Reading a nanobody interface on a STAS domain

An arginine on a loop near the start of the target chain stands out at a site rich in acidic residues, where strands lie beside helices. The target is a STAS domain-containing protein from Alphaproteobacteria, possibly just one domain of it, and the binder is a nanobody. All structures and outcomes here are computed predictions, with no experiments behind them.

Target sequence: MVSVRKEAIVTIEGTLGVKDSKDIGQRLYEALDKHECVTIDVHEQAECSIGIVQIIISAQRTARHLGRELRLADTPSPAFKTILIRAGLLSPDGGARTEEEQFWVSSAAELDRELDGVTS

Starting nanobody: QVQLQESGGGLVQAGGSLRLSCAASGNTFSISAVGWYRQAPGKERELVASIISRDRTYYADSVKGRFTISRDNAKNTVYLQMNSLKPEDTAVYYCAAAKVYSLGSGGLPEEDVDYWGQGTQVTVSS

Folding the sequences together gives this model.
Amino acid sequence: MVSVRKEAIVTIEGTLGVKDSKDIGQRLYEALDKHECVTIDVHEQAECSIGIVQIIISAQRTARHLGRELRLADTPSPAFKTILIRAGLLSPDGGARTEEEQFWVSSAAELDRELDGVTS
Amino acid sequence: QVQLQESGGGLVQAGGSLRLSCAASGNTFSISAVGWYRQAPGKERELVASIISRDRTYYADSVKGRFTISRDNAKNTVYLQMNSLKPEDTAVYYCAAAKVYSLGSGGLPEEDVDYWGQGTQVTVSS
Repeated sequence: MVSVRKEAIVTIEGTLGVKDSKDIGQRLYEALDKHECVTIDVHEQAECSIGIVQIIISAQRTARHLGRELRLADTPSPAFKTILIRAGLLSPDGGARTEEEQFWVSSAAELDRELDGVTS
Repeated sequence: QVQLQESGGGLVQAGGSLRLSCAASGNTFSISAVGWYRQAPGKERELVASIISRDRTYYADSVKGRFTISRDNAKNTVYLQMNSLKPEDTAVYYCAAAKVYSLGSGGLPEEDVDYWGQGTQVTVSS
């Protein structure tokens, strides 16, 4: 393989069941294999689905293994933030002090600009 | 797998309107882009409109101002509202979906399409 594209968006929306984790994980792997940077756009219904956190953590491991960048499109909703705190991915007060914690509360705010410049 | 089913095609007089629907079923939760292609007899298939993340849209120049793409996430359905139809809009219209959207690719390039519908005929008479 001699070419890697620059950036991709993978959208995850709707309510996910337990069986959907494999399909989404495979899709994220394929995107990370072919792109330097992947942004996951997790919509509100999917944020509270069973397995969403493990899917994203597995994608982080894939990104590190392949030398890729992984980002989230938006900051977490209040409900998702509660899930992240309970999973130990954010501090108990909801703060993000470590680099690992900052991943979950960062956003790709510039993505709207990139989309406007690309799709117009 | 994802299945795409188009509906709403038909025969209409020039100047009229039609609304196409593309209903998605199956593992739709990770579709990142949806679009409409059309193919007139003897011509290559061309992208008409697409909708991607954050509801960003693309339109071919030939349909700008006349066609509007939109979606209803609750129904897993994408719509193409076609107004001010012309005889040259006559074609088979195909719904297309991609699992991953590559930035910098323009609308929805045909090589990125993972799923195609069977197509619906739109005929615009003068």

Numbering runs sequentially along each chain, without an antibody scheme. Each trial mutates the parent sequence, meaning the best design so far, and is compared with it. Mutated residues belong to the binder, and the partners they touch belong to the target.

1. Problem: Ser102 in CDR3 hydrogen-bonds to the target's Arg5 and His35. What does Ser102Asp do? Solution: It comes out ahead in the prediction and joins the parent sequence. Asp102 packs against Arg5 and forms a salt bridge with it, a charge pairing that probably outweighs the lost bond to His35.

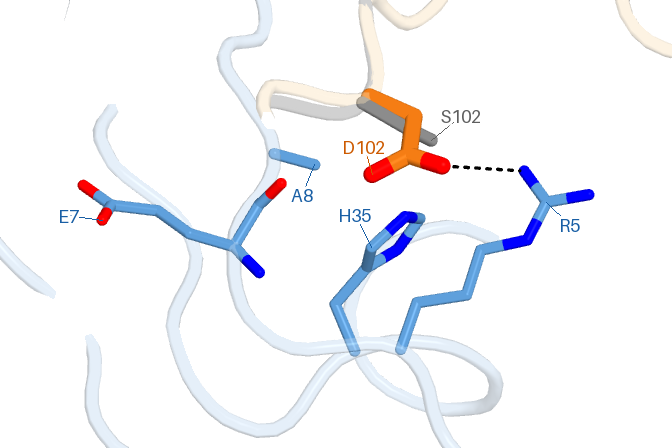
Ser102Asp near Arg5 and His35, with the old side chain gray, the new one orange and target residues blue. Each close-up shows one of several predicted models, with close polar atoms joined by dashes; the description keeps to bonds found in a majority of the models.

2. Problem: Leu103 in CDR3 makes a backbone hydrogen bond with Glu7 and rests against Glu7, Ala8, Ile9 and Leu115. How does Leu103Arg fare? Solution: Predicted affinity is far lower, and no reliable bound arrangement emerges. A long, charged side chain probably suits this largely nonpolar patch poorly.

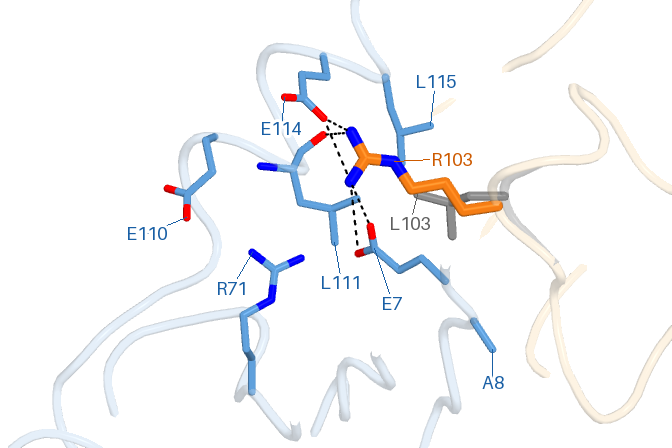
Leu103Arg near Glu7, Ala8 and Leu115.

3. Problem: Ser32 in CDR1 hydrogen-bonds to the backbone of Thr11, while Val100 in CDR3 touches Val10 and Ala31. What follows from Ser32Asn with Val100Ile? Solution: The pair falls far behind in the prediction, leaving the binder's placement uncertain. Both side chains grow, so crowding is possible, but this trial cannot separate their effects.

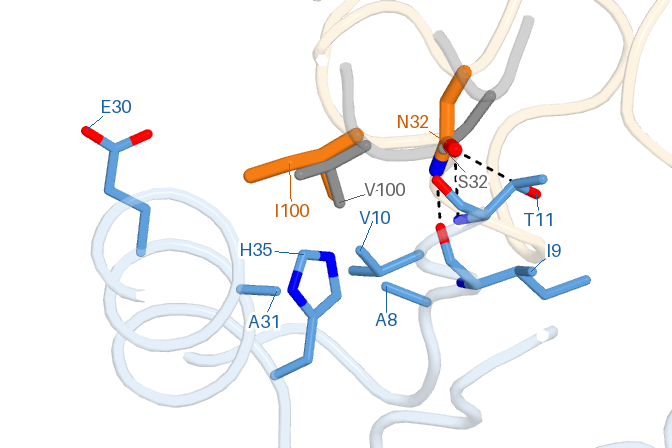
Ser32Asn and Val100Ile near Val10, Thr11 and Ala31.

4. Problem: Arg56 in CDR2 forms salt bridges with the target's Asp112 and Asp116, bonds to the former's backbone, and touches Leu115 and Thr119. Tyr101 in CDR3 pairs backbones with Ile9. What about Arg56Asn with Tyr101Asn? Solution: This is a much poorer predicted binder, with no trustworthy complex. Asparagine cannot keep the salt bridges, though losing the tyrosine ring may also contribute.

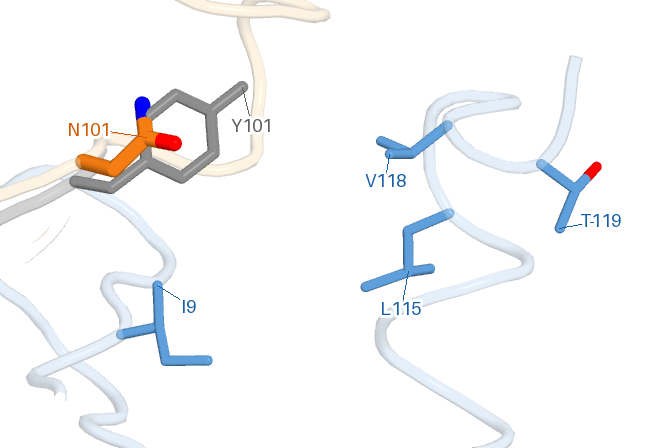
Tyr101Asn near Ile9, Leu115 and Val118.

5. Problem: Phe29 in CDR1 pairs backbones with Glu13 and lies against Leu16, Asp20 and Ile24. How does Phe29Asp compare? Solution: It is expected to hurt greatly, and the model finds no convincing fit. Aspartate likely gives up the ring's nonpolar packing while bringing negative charge close to Asp20.

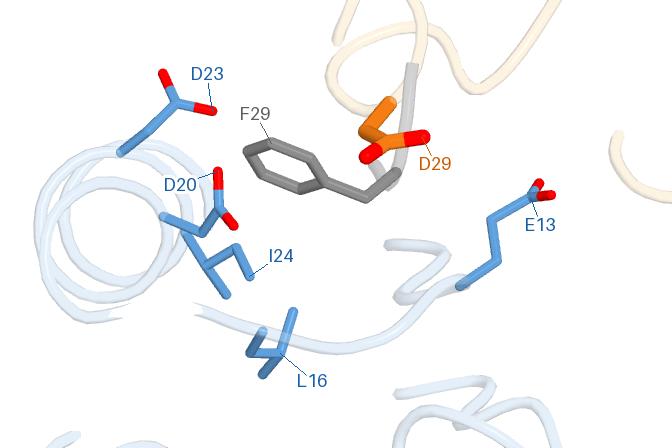
Phe29Asp near Leu16, Asp20 and Ile24.

6. Problem: In CDR2, Ser53 hydrogen-bonds to Asp41, while Arg54 forms salt bridges with the target's Asp74 and Asp112 and touches Leu111 and Leu115. What do Ser53Asp and Arg54Lys do together? Solution: Predicted affinity drops sharply, and the binding geometry is unresolved. Aspartate may repel Asp41, or lysine may fail to span two acids as arginine does.

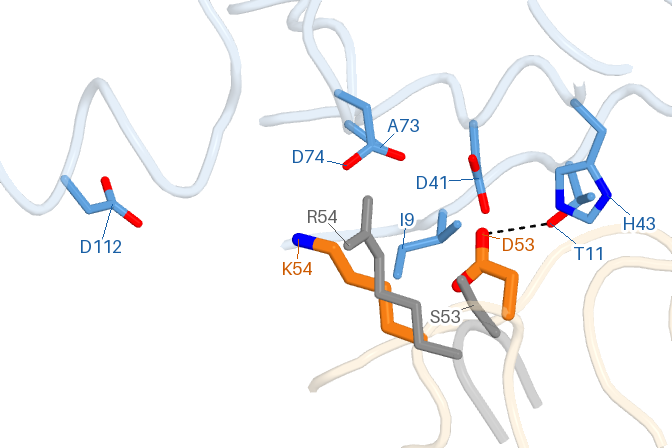
Ser53Asp and Arg54Lys near the target's Asp41, Asp74 and Asp112.

7. Problem: Starting again from Ser53 and its bond to Asp41, what does Ser53Tyr do? Solution: The prediction is about level, so the parent sequence stays. Tyr53 packs against Ile9, Asp41, Ala73, Leu111 and Leu115, and binder Asn27 gains a hydrogen bond to Asp23. Those gains may be offset by losing the serine's bond and binder Arg54's contact with Leu111.

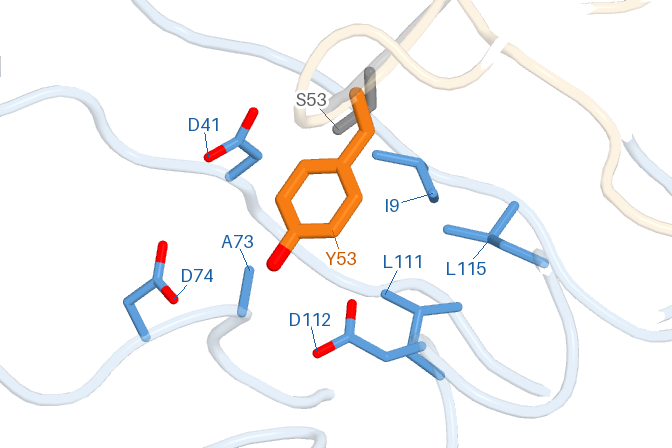
Ser53Tyr near Ile9, Asp41, Leu111 and Leu115.

8. Problem: Tyr101 holds the target's Ile9 through a backbone hydrogen bond. How does Tyr101His fare? Solution: It is expected to be a far weaker binder and cannot be placed with confidence. Histidine could make the same backbone bond, so the contacts do not explain this. The tyrosine may help shape CDR3.

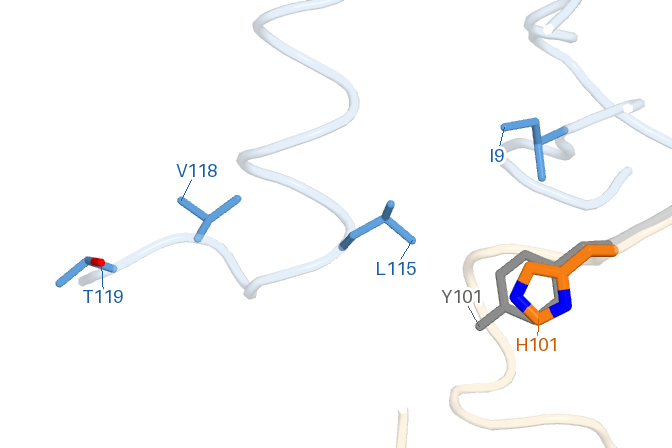
Tyr101His near Ile9, Leu115 and Val118.

9. Problem: Ser30 in CDR1 only brushes Thr11 and Asp23. What is the effect of Ser30Glu? Solution: The design comes out far behind in the prediction, without a dependable bound structure. Such light contacts explain little, though glutamate may crowd the site or repel Asp23.

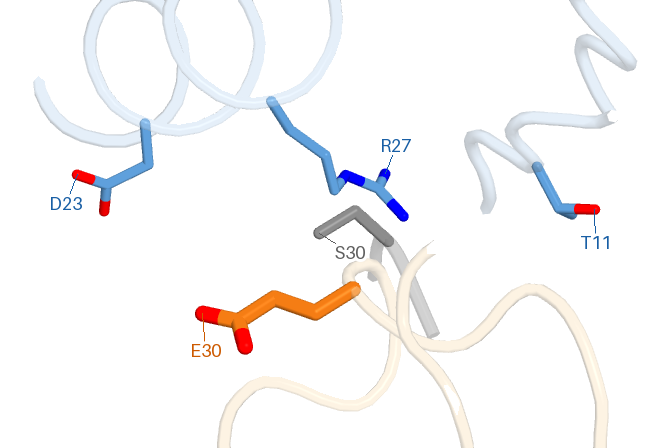
Ser30Glu near Thr11, Asp23 and Arg27.

10. Problem: Asp102 packs against Arg5 and pairs with its charge. What happens with Asp102Glu, one carbon longer? Solution: Predicted affinity is lower. Glu102 keeps the salt bridge and adds packing and a hydrogen bond with His35. Binder Tyr101 gains contact with Leu115, but binder Val100 loses Ala31, suggesting that the extra length shifts the loop unfavorably.

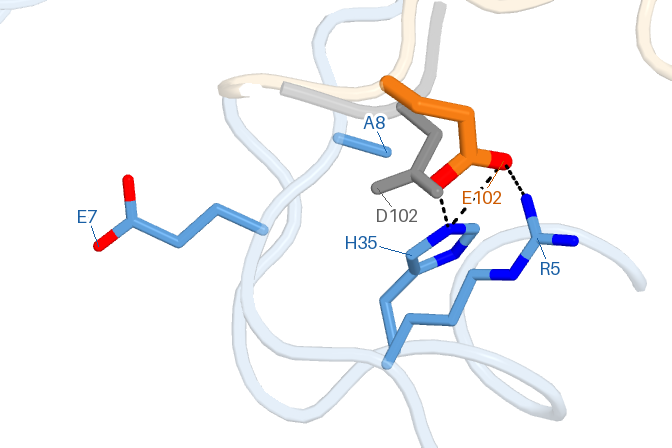
Asp102Glu near Arg5 and His35.

11. Problem: Ser32 bonds to the Thr11 backbone, and Ser53 to Asp41. What comes of Ser32Ala with Ser53Asp? Solution: The pair is expected to hurt badly, and no credible complex forms in the model. Alanine lacks the bonding hydroxyl and aspartate would face another acid, so either could be responsible.

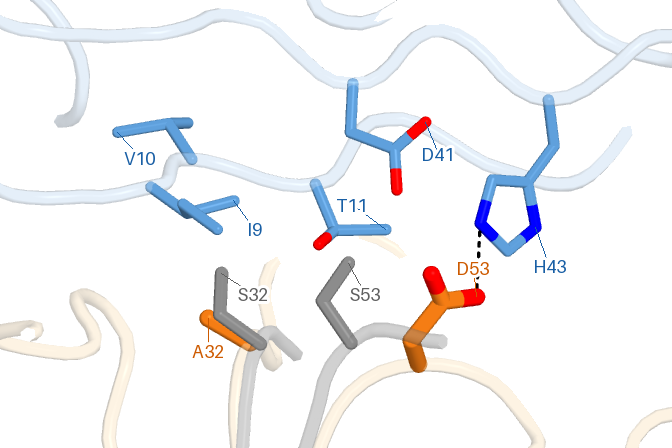
Ser32Ala and Ser53Asp near Thr11 and Asp41.

12. Problem: Ser32 bonds to Thr11, and Leu103 sits against Glu7, Ala8, Ile9 and Leu115. How do Ser32Val and Leu103Trp fare together? Solution: They make a far poorer predicted binder whose position remains unclear. Valine cannot supply the serine's hydrogen bond and tryptophan may be too bulky, but neither is tested alone.

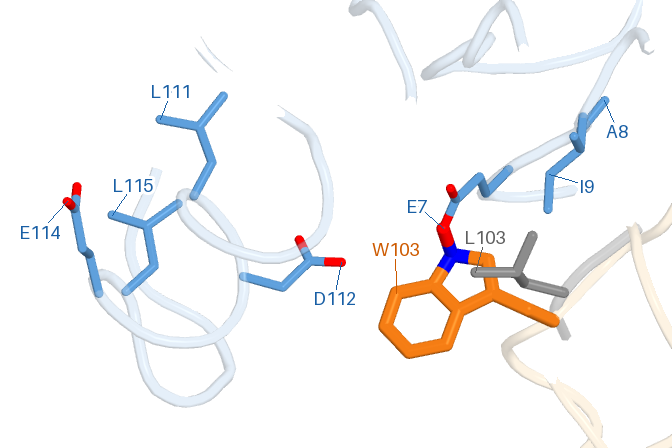
Leu103Trp near Glu7, Ile9 and Leu115.

13. Problem: Binder Tyr115 in CDR3 has no lasting contact with the target. What does Tyr115His do? Solution: Predicted affinity is essentially unchanged, and the mutation is not kept. Histidine makes no lasting contact either, which probably explains the indifference.

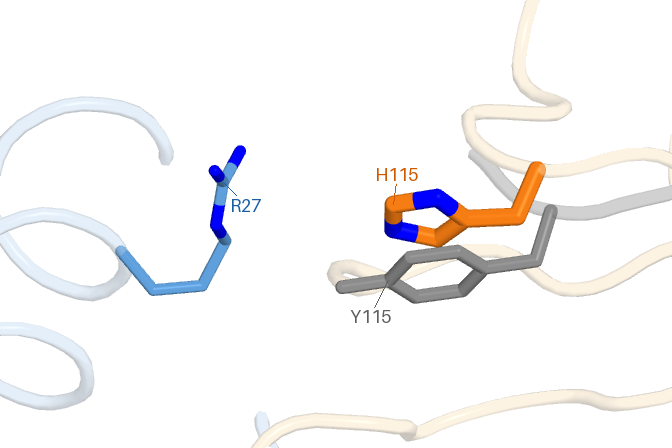
Tyr115His with the target's Arg27.

14. Problem: Phe29 pairs backbones with Glu13 and covers Leu16, Asp20 and Ile24, while Ile52 in CDR2 grazes Leu115 and Thr119. What about Phe29Trp with Ile52Phe? Solution: The prediction puts this design far behind and offers no reliable fit. One or both larger side chains may overfill the available space.

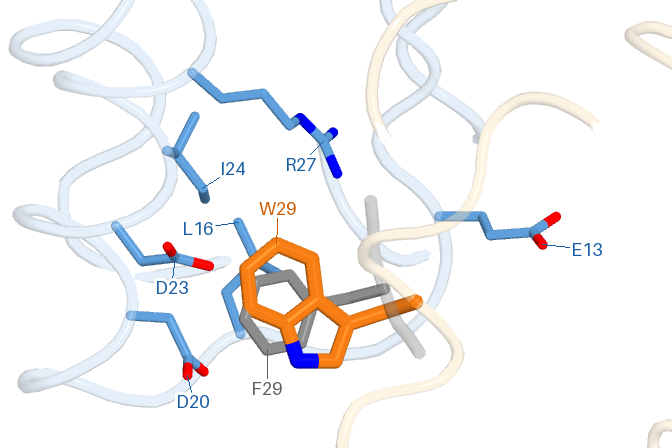
Phe29Trp near Leu16, Asp20 and Ile24.

15. Problem: Thr57 in CDR2 makes only glancing contact with Thr119 and Ser120. How does Thr57Ala compare? Solution: It is a better predicted binder and becomes the parent sequence. Ala57 just skims Thr119, so the contacts offer no clear reason for the gain.

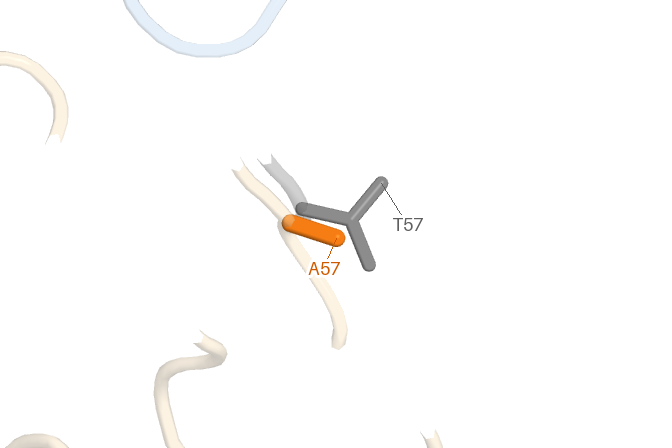
Thr57Ala, with no target residue close enough to draw.

16. Problem: Leu103 still pairs backbones with Glu7 and touches Glu7, Ala8, Ile9 and Leu115. What does Leu103Arg do alongside Ala57? Solution: Predicted affinity is again far lower. Arg103 keeps its Glu7 contacts and forms salt bridges with the target's Glu7 and Asp112, but leaves the nonpolar patch and approaches the target's Arg71, a like charge. Binder Phe29 gains a backbone hydrogen bond to Arg27, while binder Arg54 loses Leu111, Leu115 and its bridge to the target's Asp112. The new charge pairs apparently cannot repay these losses.

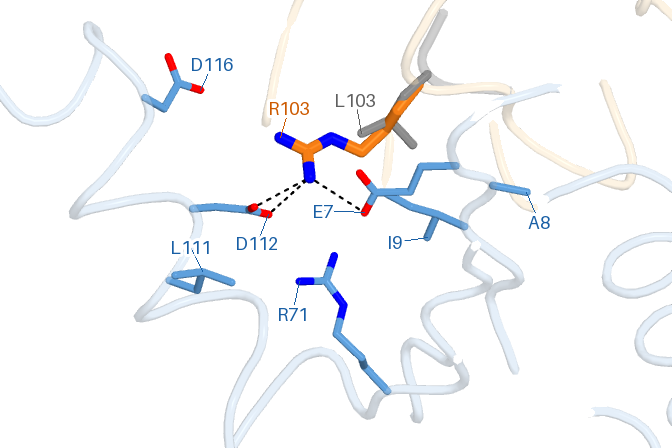
Leu103Arg near the target's Glu7, Arg71 and Asp112.

17. Problem: Phe29 retains its contacts with Glu13, Leu16, Asp20 and Ile24. Lys99 in CDR3 forms a salt bridge with Asp23 but lies against positively charged Arg27. What follows from Phe29Tyr with Lys99Thr? Solution: The design is expected to be a stronger binder, and both mutations carry forward. Tyr29 keeps the old contacts and adds hydrogen bonds to Asp20 and Asp23. Thr99 gives up the salt bridge but touches Arg27 without repulsion. Either change could account for the gain.

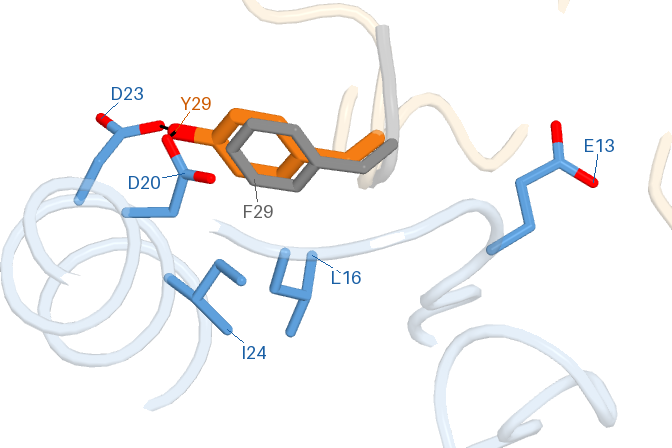
Phe29Tyr near Asp20, Asp23 and Ile24.

18. Problem: Val100 touches Val10 and Ala31. Leu103 pairs backbones with Glu7 and contacts Glu7, Ile9, Glu114 and Leu115. What do Val100Ile and Leu103Val do together? Solution: They come out ahead in the prediction and are kept. Ile100 also reaches Glu30, while Val103 preserves the backbone bond and trades Glu114 for Ala8. Both are branched near the backbone, which may suit pairing with a strand, though their shares are unknown. The result hints that Ser32Asn caused the loss in trial 3, albeit in a different parent sequence.

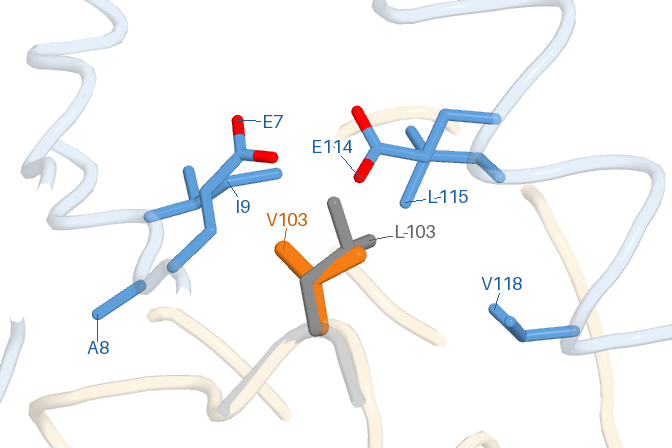
Leu103Val near Glu7, Ala8, Ile9 and Leu115.

The best design comes from trial 18 and carries Phe29Tyr, Thr57Ala, Lys99Thr, Val100Ile, Ser102Asp and Leu103Val. It is a far better predicted binder than the start, with a confidently modelled interface.

Final nanobody: QVQLQESGGGLVQAGGSLRLSCAASGNTYSISAVGWYRQAPGKERELVASIISRDRAYYADSVKGRFTISRDNAKNTVYLQMNSLKPEDTAVYYCAAATIYDVGSGGLPEEDVDYWGQGTQVTVSS

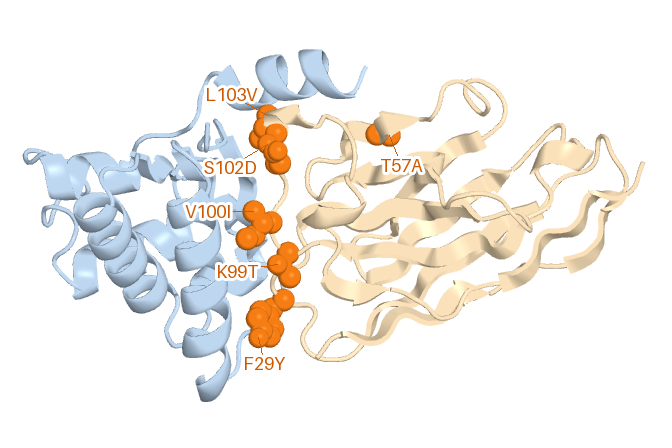
The final complex, with the target pale blue, the binder pale orange and changed side chains as orange spheres.

The predictions favor a binder that follows the target's backbone from Glu7 to Glu13, hydrogen-bonding through binder positions 103, 101, 32 and 29. They favor tyrosine at 29 over Leu16 and Ile24, isoleucine at 100 against Val10 and Ala31, and a compact nonpolar residue at 103 beside Ile9 and Leu115. Tyr101 and Ser32 appear worth keeping, although Ser32 is only ever changed alongside another residue.

For charge, the predictions favor a short acid at binder position 102 facing Arg5, and retain Arg54 and Arg56 against the target's Asp41, Asp74, Asp112 and Asp116. Alanine is preferred to threonine at 57, and neutral threonine at 99 accompanies a gain. They argue against acids at binder positions 29 and 30, arginine at 103, histidine at 101 and, less certainly, aspartate at 53 or tryptophan at 29 or 103.